Tuning a minibinder against a DUF3572 protein

The surface covered by this binder was mostly helical, with a greasy middle of leucine, tryptophan, valine, isoleucine and methionine side chains. An aspartate and a glutamate lay at one end and an arginine at the other. It belonged to a DUF3572 domain-containing protein from Pseudorhodoplanes sp., and the sequence used may be just one domain of that protein.

Target sequence: MLLGDLIARFDDAAVATETLMSLQDIALTNQVREAAARQDLTPGELASMAVRMFADTASDEEWVTAIGQMARTPEPGLELLRRSLIWMLAPHPAGCA

The starting design was a helical minibinder of 63 residues: PSEFERTVEALSPRSKRIVERIKRRYGGRLSDKTLLGIAEVIAANDDNPEALAFIVDAVEAMA

Here is the predicted structure of the unmutated complex.
Amino acid sequence: MLLGDLIARFDDAAVATETLMSLQDIALTNQVREAAARQDLTPGELASMAVRMFADTASDEEWVTAIGQMARTPEPGLELLRRSLIWMLAPHPAGCA
Amino acid sequence: PSEFERTVEALSPRSKRIVERIKRRYGGRLSDKTLLGIAEVIAANDDNPEALAFIVDAVEAMA
Repeated sequence: MLLGDLIARFDDAAVATETLMSLQDIALTNQVREAAARQDLTPGELASMAVRMFADTASDEEWVTAIGQMARTPEPGLELLRRSLIWMLAPHPAGCA
Repeated sequence: PSEFERTVEALSPRSKRIVERIKRRYGGRLSDKTLLGIAEVIAANDDNPEALAFIVDAVEAMA
């Protein structure tokens, strides 16, 4: 599957919701629910936005790191979503302006 | 030699050809630091052809 196709799948909030439920990371999932509620979004809509923002704003170096992690997993969509959410929600944007 | 050159020297011949092609095609669009990162990711997956194919496709989408 091409990376561009993978990113585009997350434009569908239903796909983003299913992927979010598959993360098995309760702390991250709760952070997403809380952040989504604050922004008047569903968790799936927030997840979709996180992937879009990562795709549009992440540095080439962050992308290379993400590509490497995705290459080592049978579920690259989960890894992309996890990294995008951590990127958006966490206070540690290493290497960003 | 540079970190990039050391990384490339350690690769299998197939992976080395992949990295050299990426550098030739995309070296003008990607920073040297990004090229080193790509070479390191390829090196970490040198034994996995499916991972290498994914990495190549993803780099092309990124560039």

Each trial added mutations to the template, meaning the best design up to that point, and was compared with it. All structures and binding effects here were computed rather than measured, so they may be mistaken.

1. Serine in place of the binder's Lys33, with aspartate in place of Ala58, ranked far lower than the starting template. Lys33 had formed a salt bridge with the target's Glu61, while Ala58 had rested against the target's Leu3 and Ile67. The variant could not be placed reliably on the target. Losing a charge pair and pushing a carboxylate into a greasy patch were both plausible causes.

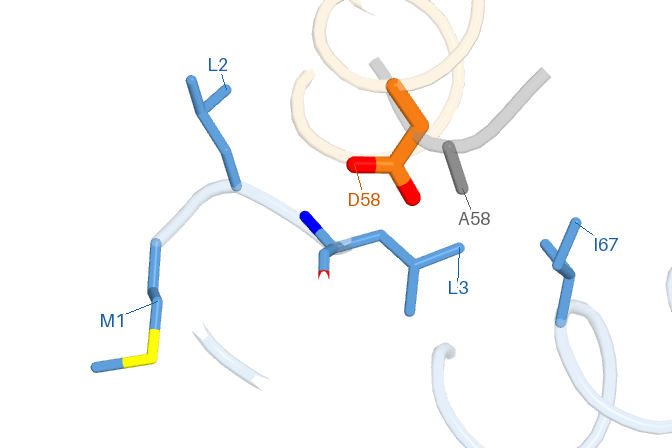
Aspartate in place of binder Ala58, overlaid on the earlier pose, with the old side chain gray, the new one orange and target Met1, Leu2, Leu3 and Ile67 blue. Here and below, any dashes link polar atoms that lie close in one sampled model; the description keeps to bonds found in a majority of the models.

2. Phenylalanine in place of the binder's Leu30 and glycine in place of Ala58 were predicted to be helpful, and both entered the template. Phe30 lay against the target's Asp60, which leucine had only grazed, while Gly58 gave up most of the contact with the target's Leu3 and Ile67. Elsewhere, binder Arg29 gained a salt bridge to target Asp60, binder Asp57 hydrogen-bonded to the backbone of Leu3, and binder Met62 reached Ile67. Removing a methyl group may have let the helix settle closer, though either mutation could have brought the gain.

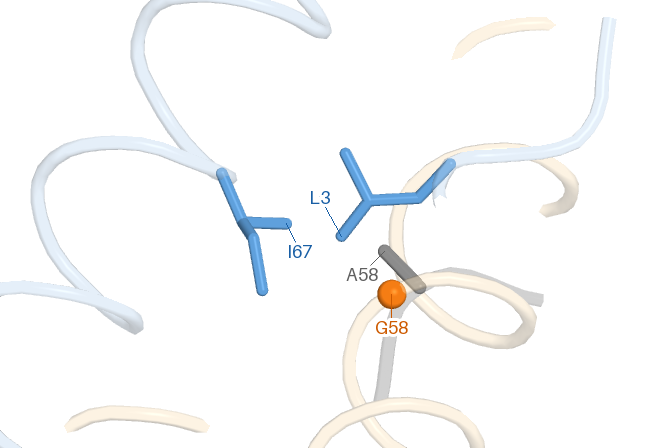
Glycine in place of binder Ala58, beside target Leu3 and Ile67.

3. With phenylalanine in place of Met62, the binder was predicted to bind worse. Methionine had stretched from the binder's fourth helix across the target's Asp60, Trp63, Val64 and Ile67, whereas the ring kept only Asp60 and Trp63. A flexible chain probably followed this uneven surface better than a rigid, flat group could.

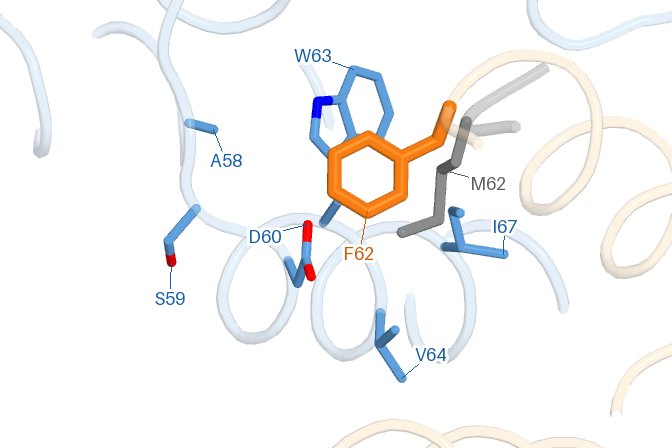
Phenylalanine in place of binder Met62, with target Asp60, Trp63, Val64 and Ile67.

4. Aspartate in place of the binder's Phe54, together with leucine in place of Ala61, ranked lower. Phe54 had covered the target's Ile67, Met70, Ala71 and Pro76, but aspartate held no lasting contact. A backbone hydrogen bond from binder Ala44 to target Arg72 also disappeared. Leu61 did gain contact with the target's Leu3 and Gly4, so the loss of the aromatic ring may have masked a useful change.

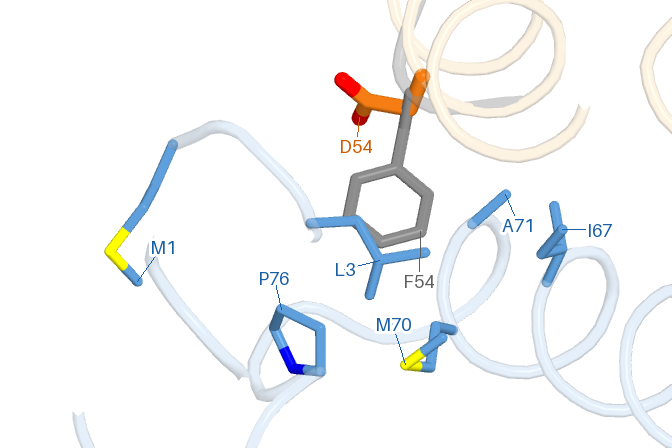
Aspartate in place of binder Phe54, near target Ile67, Met70, Ala71 and Pro76.

5. Glutamine in place of Gly37 and tryptophan in place of Asn45 made the binder less likely to bind, by the model. Both original residues, on its third helix, had hardly reached the target. Gln37 now met the target's Glu61 and Val64, hydrogen-bonding to the Glu61 backbone and to Thr65. Trp45 leaned on the target's Arg72 and bonded to its Gly68 backbone. The binder's Ala44 lost its bond to Arg72, however, and the added bulk may have disturbed the fit more than the new contacts repaid.

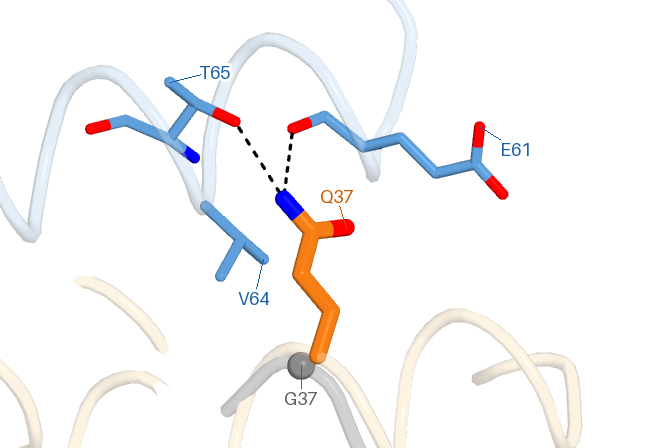
Glutamine in place of binder Gly37, with target Glu61, Val64 and Thr65.

6. Lysine in place of the binder's Arg29 was predicted to be harmful. The positive charge remained, but the salt bridge to the target's Asp60 did not, and lysine found no other steady partner. The bond from binder Ala44 to target Arg72 went too. Arginine's longer reach and broad guanidinium group probably suited this carboxylate better than lysine's amine.

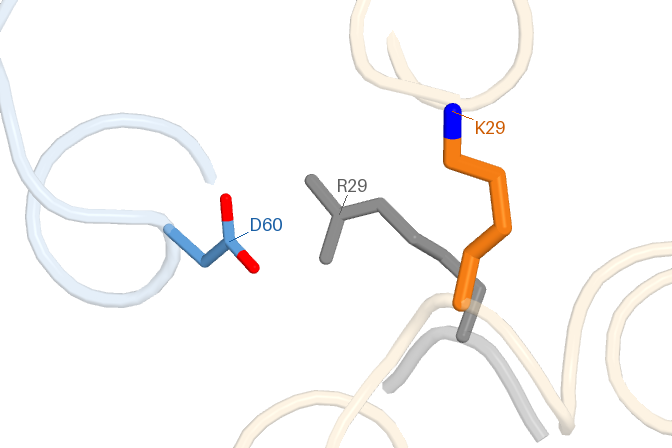
Lysine in place of binder Arg29, near target Asp60.

7. A binder with arginine in place of Phe54 and alanine in place of Gly58 ranked far lower. Arg54 traded the ring's broad nonpolar contact for a hydrogen bond to the backbone of target Ala71, and Ala58 pressed on target Ile67 again. The binder's Ile38 and Met62 both lost the target's Val64, and its Ala44 lost the bond to target Arg72. This suggested a wider shift in seating, which could not be pinned on either mutation alone.

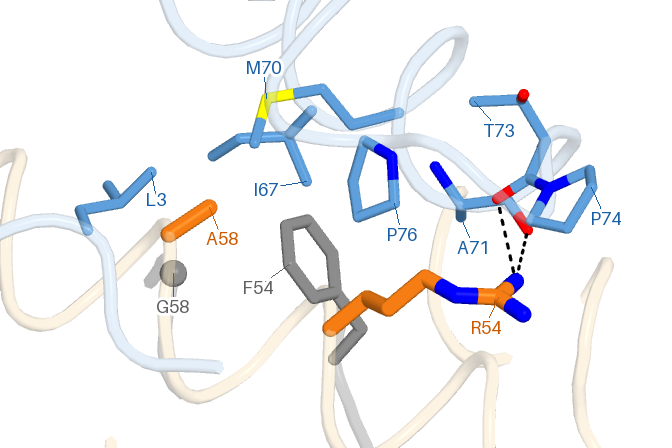
Arginine in place of binder Phe54 and alanine in place of Gly58, with target Leu3, Ile67, Met70, Ala71 and Pro76.

8. Alanine in place of Ile55 gave a binder predicted to bind worse. Isoleucine had sat against the target's Ile67 and Ala71, while alanine merely brushed Ile67. The neighboring binder residue, Phe54, also lost its contact with Ile67. Ile55 therefore seemed both to fill space at the interface and to help position the ring beside it.

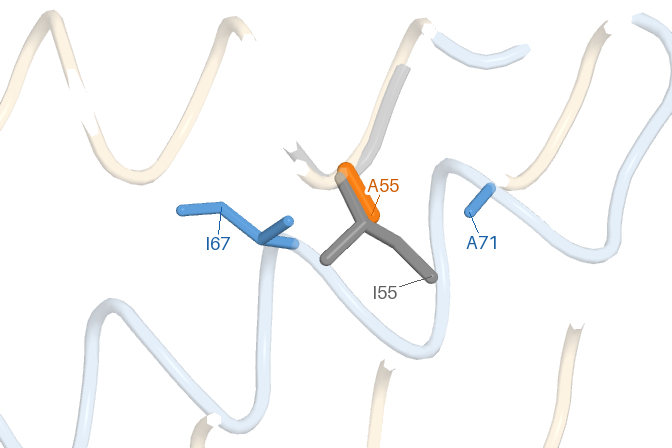
Alanine in place of binder Ile55, beside target Ile67 and Ala71.

9. Leucine in place of the binder's Phe30 and leucine in place of Ile38 were predicted to be highly damaging. Leu38 still met the target's Val64, but Leu30 scarcely reached its Asp60. Binder Arg29 lost its salt bridge to Asp60, and binder Met62 slipped off target Ile67. Both contacts had arrived in trial 2, hinting that Phe30 supported them, although the altered branching at position 38 could also have mattered.

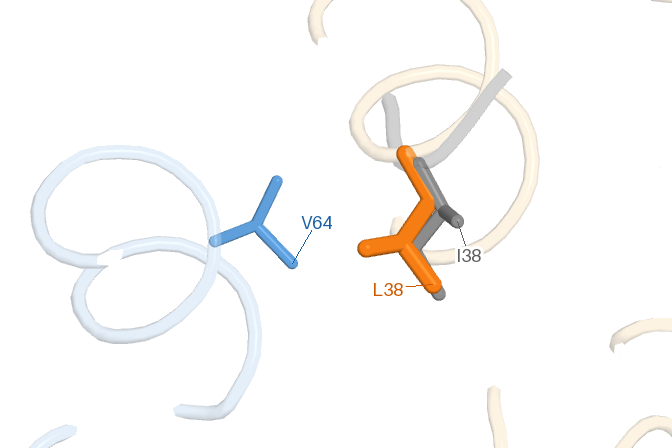
Leucine in place of binder Ile38, beside target Val64.

10. With arginine in place of Ile38 and threonine in place of Val59, the binder was far less likely to bind, by the model. Ile38 had covered the target's Val64, and Val59 had lightly touched its Ile67. No dependable arrangement of the complex emerged, so the new contacts were unknown. Both mutations put polar groups beside a nonpolar surface, where shedding their water was probably costly.

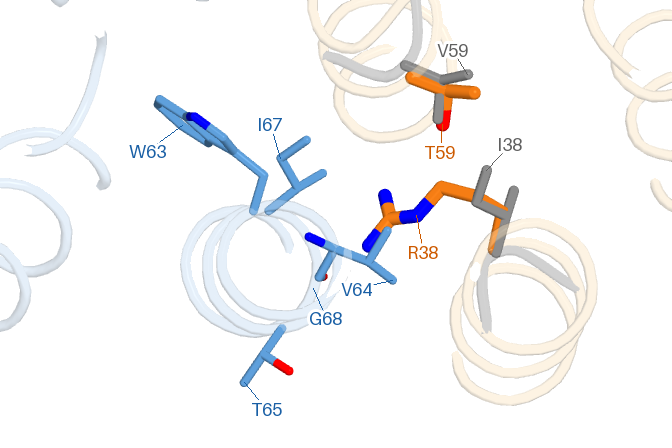
Arginine in place of binder Ile38 and threonine in place of Val59, overlaid on the earlier pose near target Trp63, Val64 and Ile67.

11. Lysine in place of the binder's Arg29, combined with leucine in place of Thr34, ranked far lower. Lysine again lost the salt bridge to target Asp60. Leu34 kept threonine's contact with Asp60 and added target Val64, but the binder's Phe30, Ala44 and Phe54 lost their contacts with the target's Asp60, Arg72 and Pro76, respectively. Since lysine alone had cost less in trial 6, leucine probably added to the harm, perhaps by crowding its neighbors.

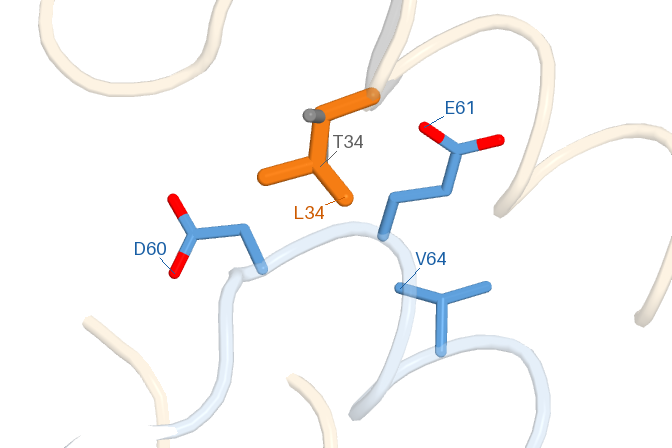
Leucine in place of binder Thr34, with target Asp60, Glu61 and Val64.

12. Isoleucine in place of the binder's Phe54 ranked lower. It preserved contact with the target's Met70, Ala71 and Pro76 but missed Ile67. Binder Ile38 also came away from target Val64, and binder Ala44 from target Arg72. Being hydrophobic was apparently not enough here, as spanning the whole patch seemed to take the breadth of the ring.

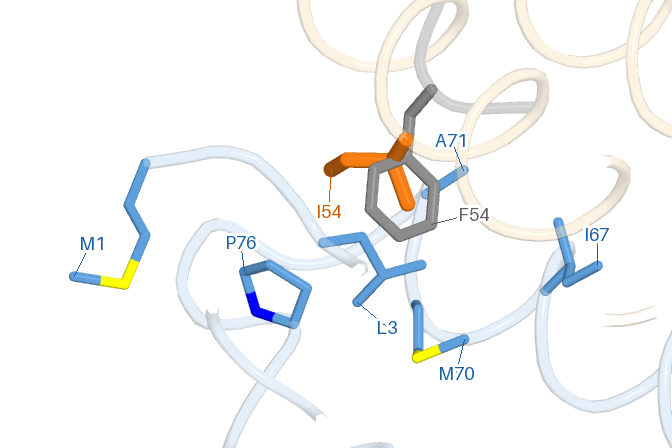
Isoleucine in place of binder Phe54, near target Ile67, Met70, Ala71 and Pro76.

13. Leucine in place of the binder's Val41 and leucine in place of Phe54 were predicted to be harmful. Leu41 kept valine's contact with target Gly68 and added target Ile67. Leu54 behaved like isoleucine before it, holding the target's Met70, Ala71 and Pro76 without Ile67, and the same contacts of binder Ile38 and Ala44 vanished. The resemblance pointed to the missing ring, though Leu41 was never tested alone.

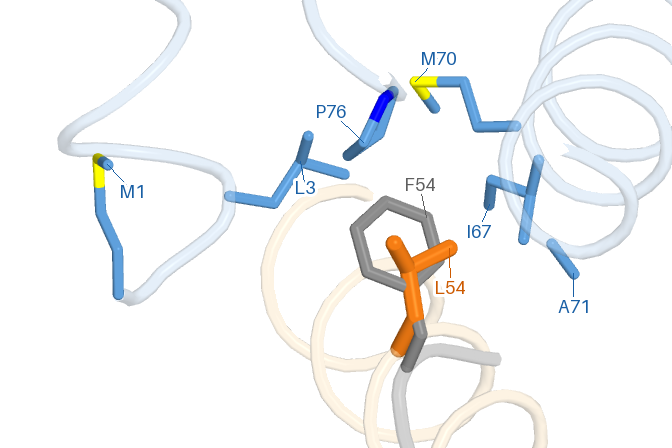
Leucine in place of binder Phe54, near target Ile67, Met70, Ala71 and Pro76.

14. With phenylalanine in place of Ala61, the binder was predicted to bind better, and it became the template. Alanine had only skimmed the target's Leu3. The ring reached from the fourth helix to the target's Leu3, Gly4, Ile7 and Trp63, bridging two of its helices. Burying this largely nonpolar surface was the likely source of the gain.

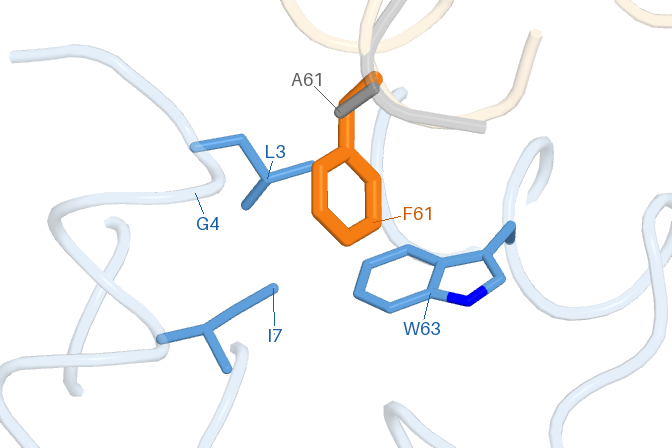
Phenylalanine in place of binder Ala61, with target Leu3, Gly4, Ile7 and Trp63.

15. Tyrosine in place of the binder's Lys33, along with valine in place of Phe61, ranked lower. Tyrosine still lay against the target's Glu61 but could not form the salt bridge, and valine retained only target Leu3. Binder Phe54 picked up Leu3 while losing target Ile67, and binder Ile38 lost target Val64. The missing charge, the smaller side chain or both could have been responsible.

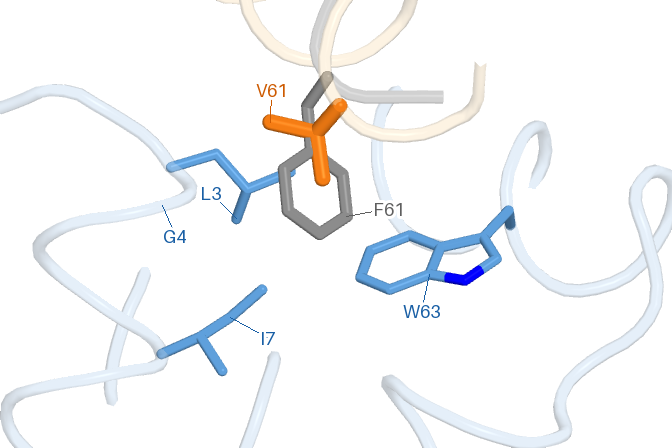
Valine in place of binder Phe61, with target Leu3, Gly4, Ile7 and Trp63.

16. Glutamine in place of the binder's Pro1 and leucine in place of Glu40 were predicted to be advantageous, and both joined the template. Position 1 lay at the chain's tip and position 40 in the third helix. Neither had a lasting contact with the target before or after, so the contacts did not explain the gain.

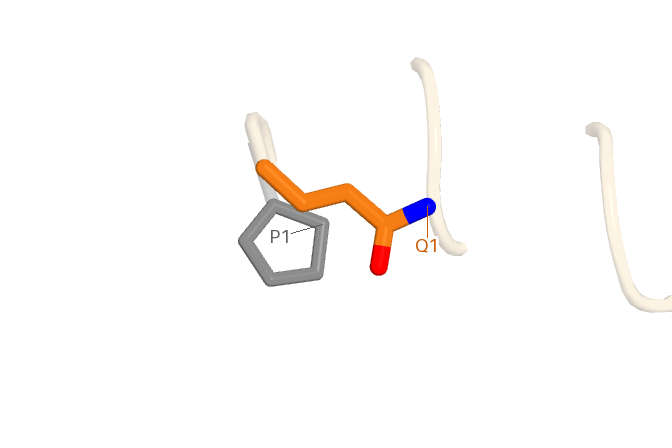
Glutamine in place of binder Pro1, with no target residue near enough to draw.

17. Histidine in place of Asn45 and leucine in place of Ala51 left the binder much less likely to bind, by the model. His45 met the target's Ala71, whereas asparagine had grazed its Arg72. Leu51, despite its size, made less contact with Ala71 than alanine had, and binder Phe54 lost target Ile67. The space around Ala71 may have been too tight for the larger pair.

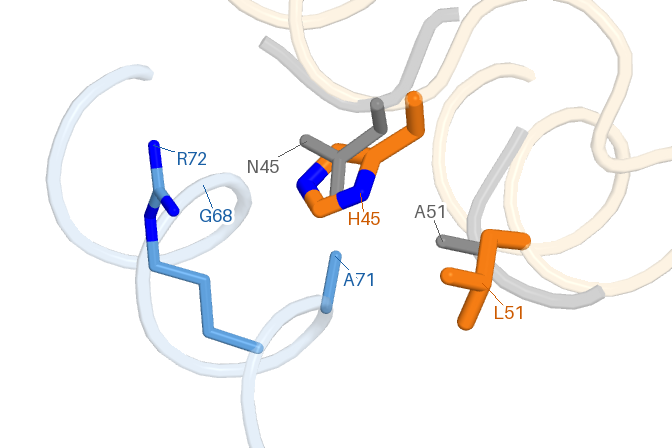
Histidine in place of binder Asn45 and leucine in place of Ala51, with target Gly68, Ala71 and Arg72.

18. Glutamate in place of the binder's Asn45 was predicted to be severely damaging. Asparagine had sat just within reach of the target's Arg72, so an acid might have been expected to form a salt bridge. Instead, the model found no convincing way to seat the binder. The faint original contact did not account for so large an effect.

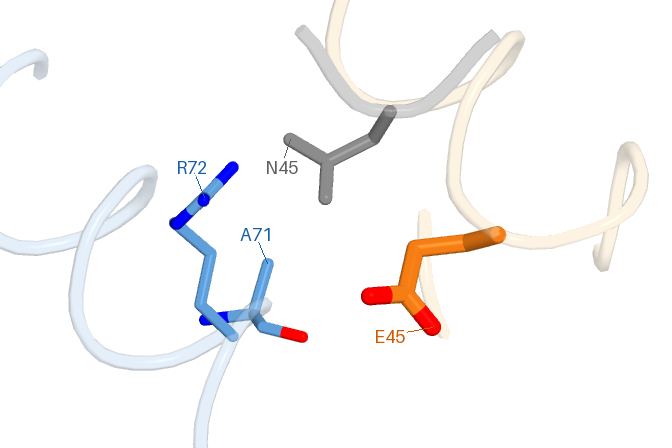
Glutamate in place of binder Asn45, overlaid on the earlier pose near target Ala71 and Arg72.

The best design overall came from trial 16. It ranked far higher than the start, and its interface was predicted with confidence. It carried glutamine in place of Pro1, phenylalanine in place of Leu30, leucine in place of Glu40, glycine in place of Ala58 and phenylalanine in place of Ala61.

Final sequence: QSEFERTVEALSPRSKRIVERIKRRYGGRFSDKTLLGIALVIAANDDNPEALAFIVDGVEFMA

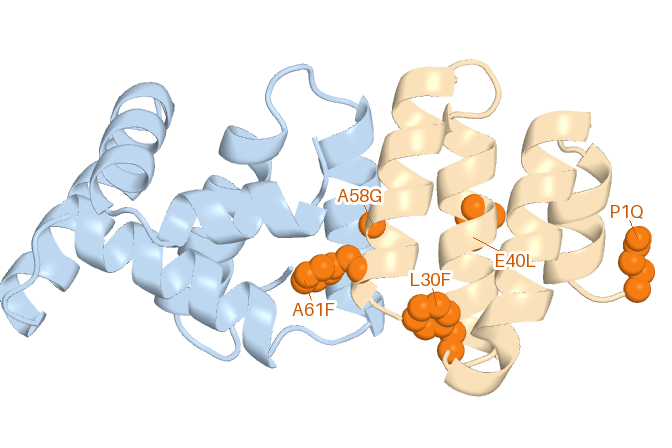
The whole final complex, with the target pale blue, the binder pale orange and the side chains that differ from the start as orange spheres.

Against this target, the predictions favored a broad nonpolar face on the binder's fourth helix. That meant an aromatic ring at position 54 over the target's Ile67, Met70, Ala71 and Pro76, and another at 61 over its Leu3, Gly4, Ile7 and Trp63. Isoleucine at binder position 55 and flexible methionine at 62 completed the face. At the acidic end, they favored binder Arg29 paired with target Asp60. Evidence from combined mutations also supported the binder's Phe30 and Thr34 beside Asp60, its Lys33 opposite target Glu61, its Ile38 on target Val64, and small residues at its positions 51 and 58.

The predictions argued against placing charges at binder positions 38, 54 or 58, shrinking the large hydrophobic side chains, and replacing Asn45 with an acid. Extra bulk at binder positions 34, 37, 41 and 45 appeared only in designs that ranked lower, where new contacts came with the loss of existing ones.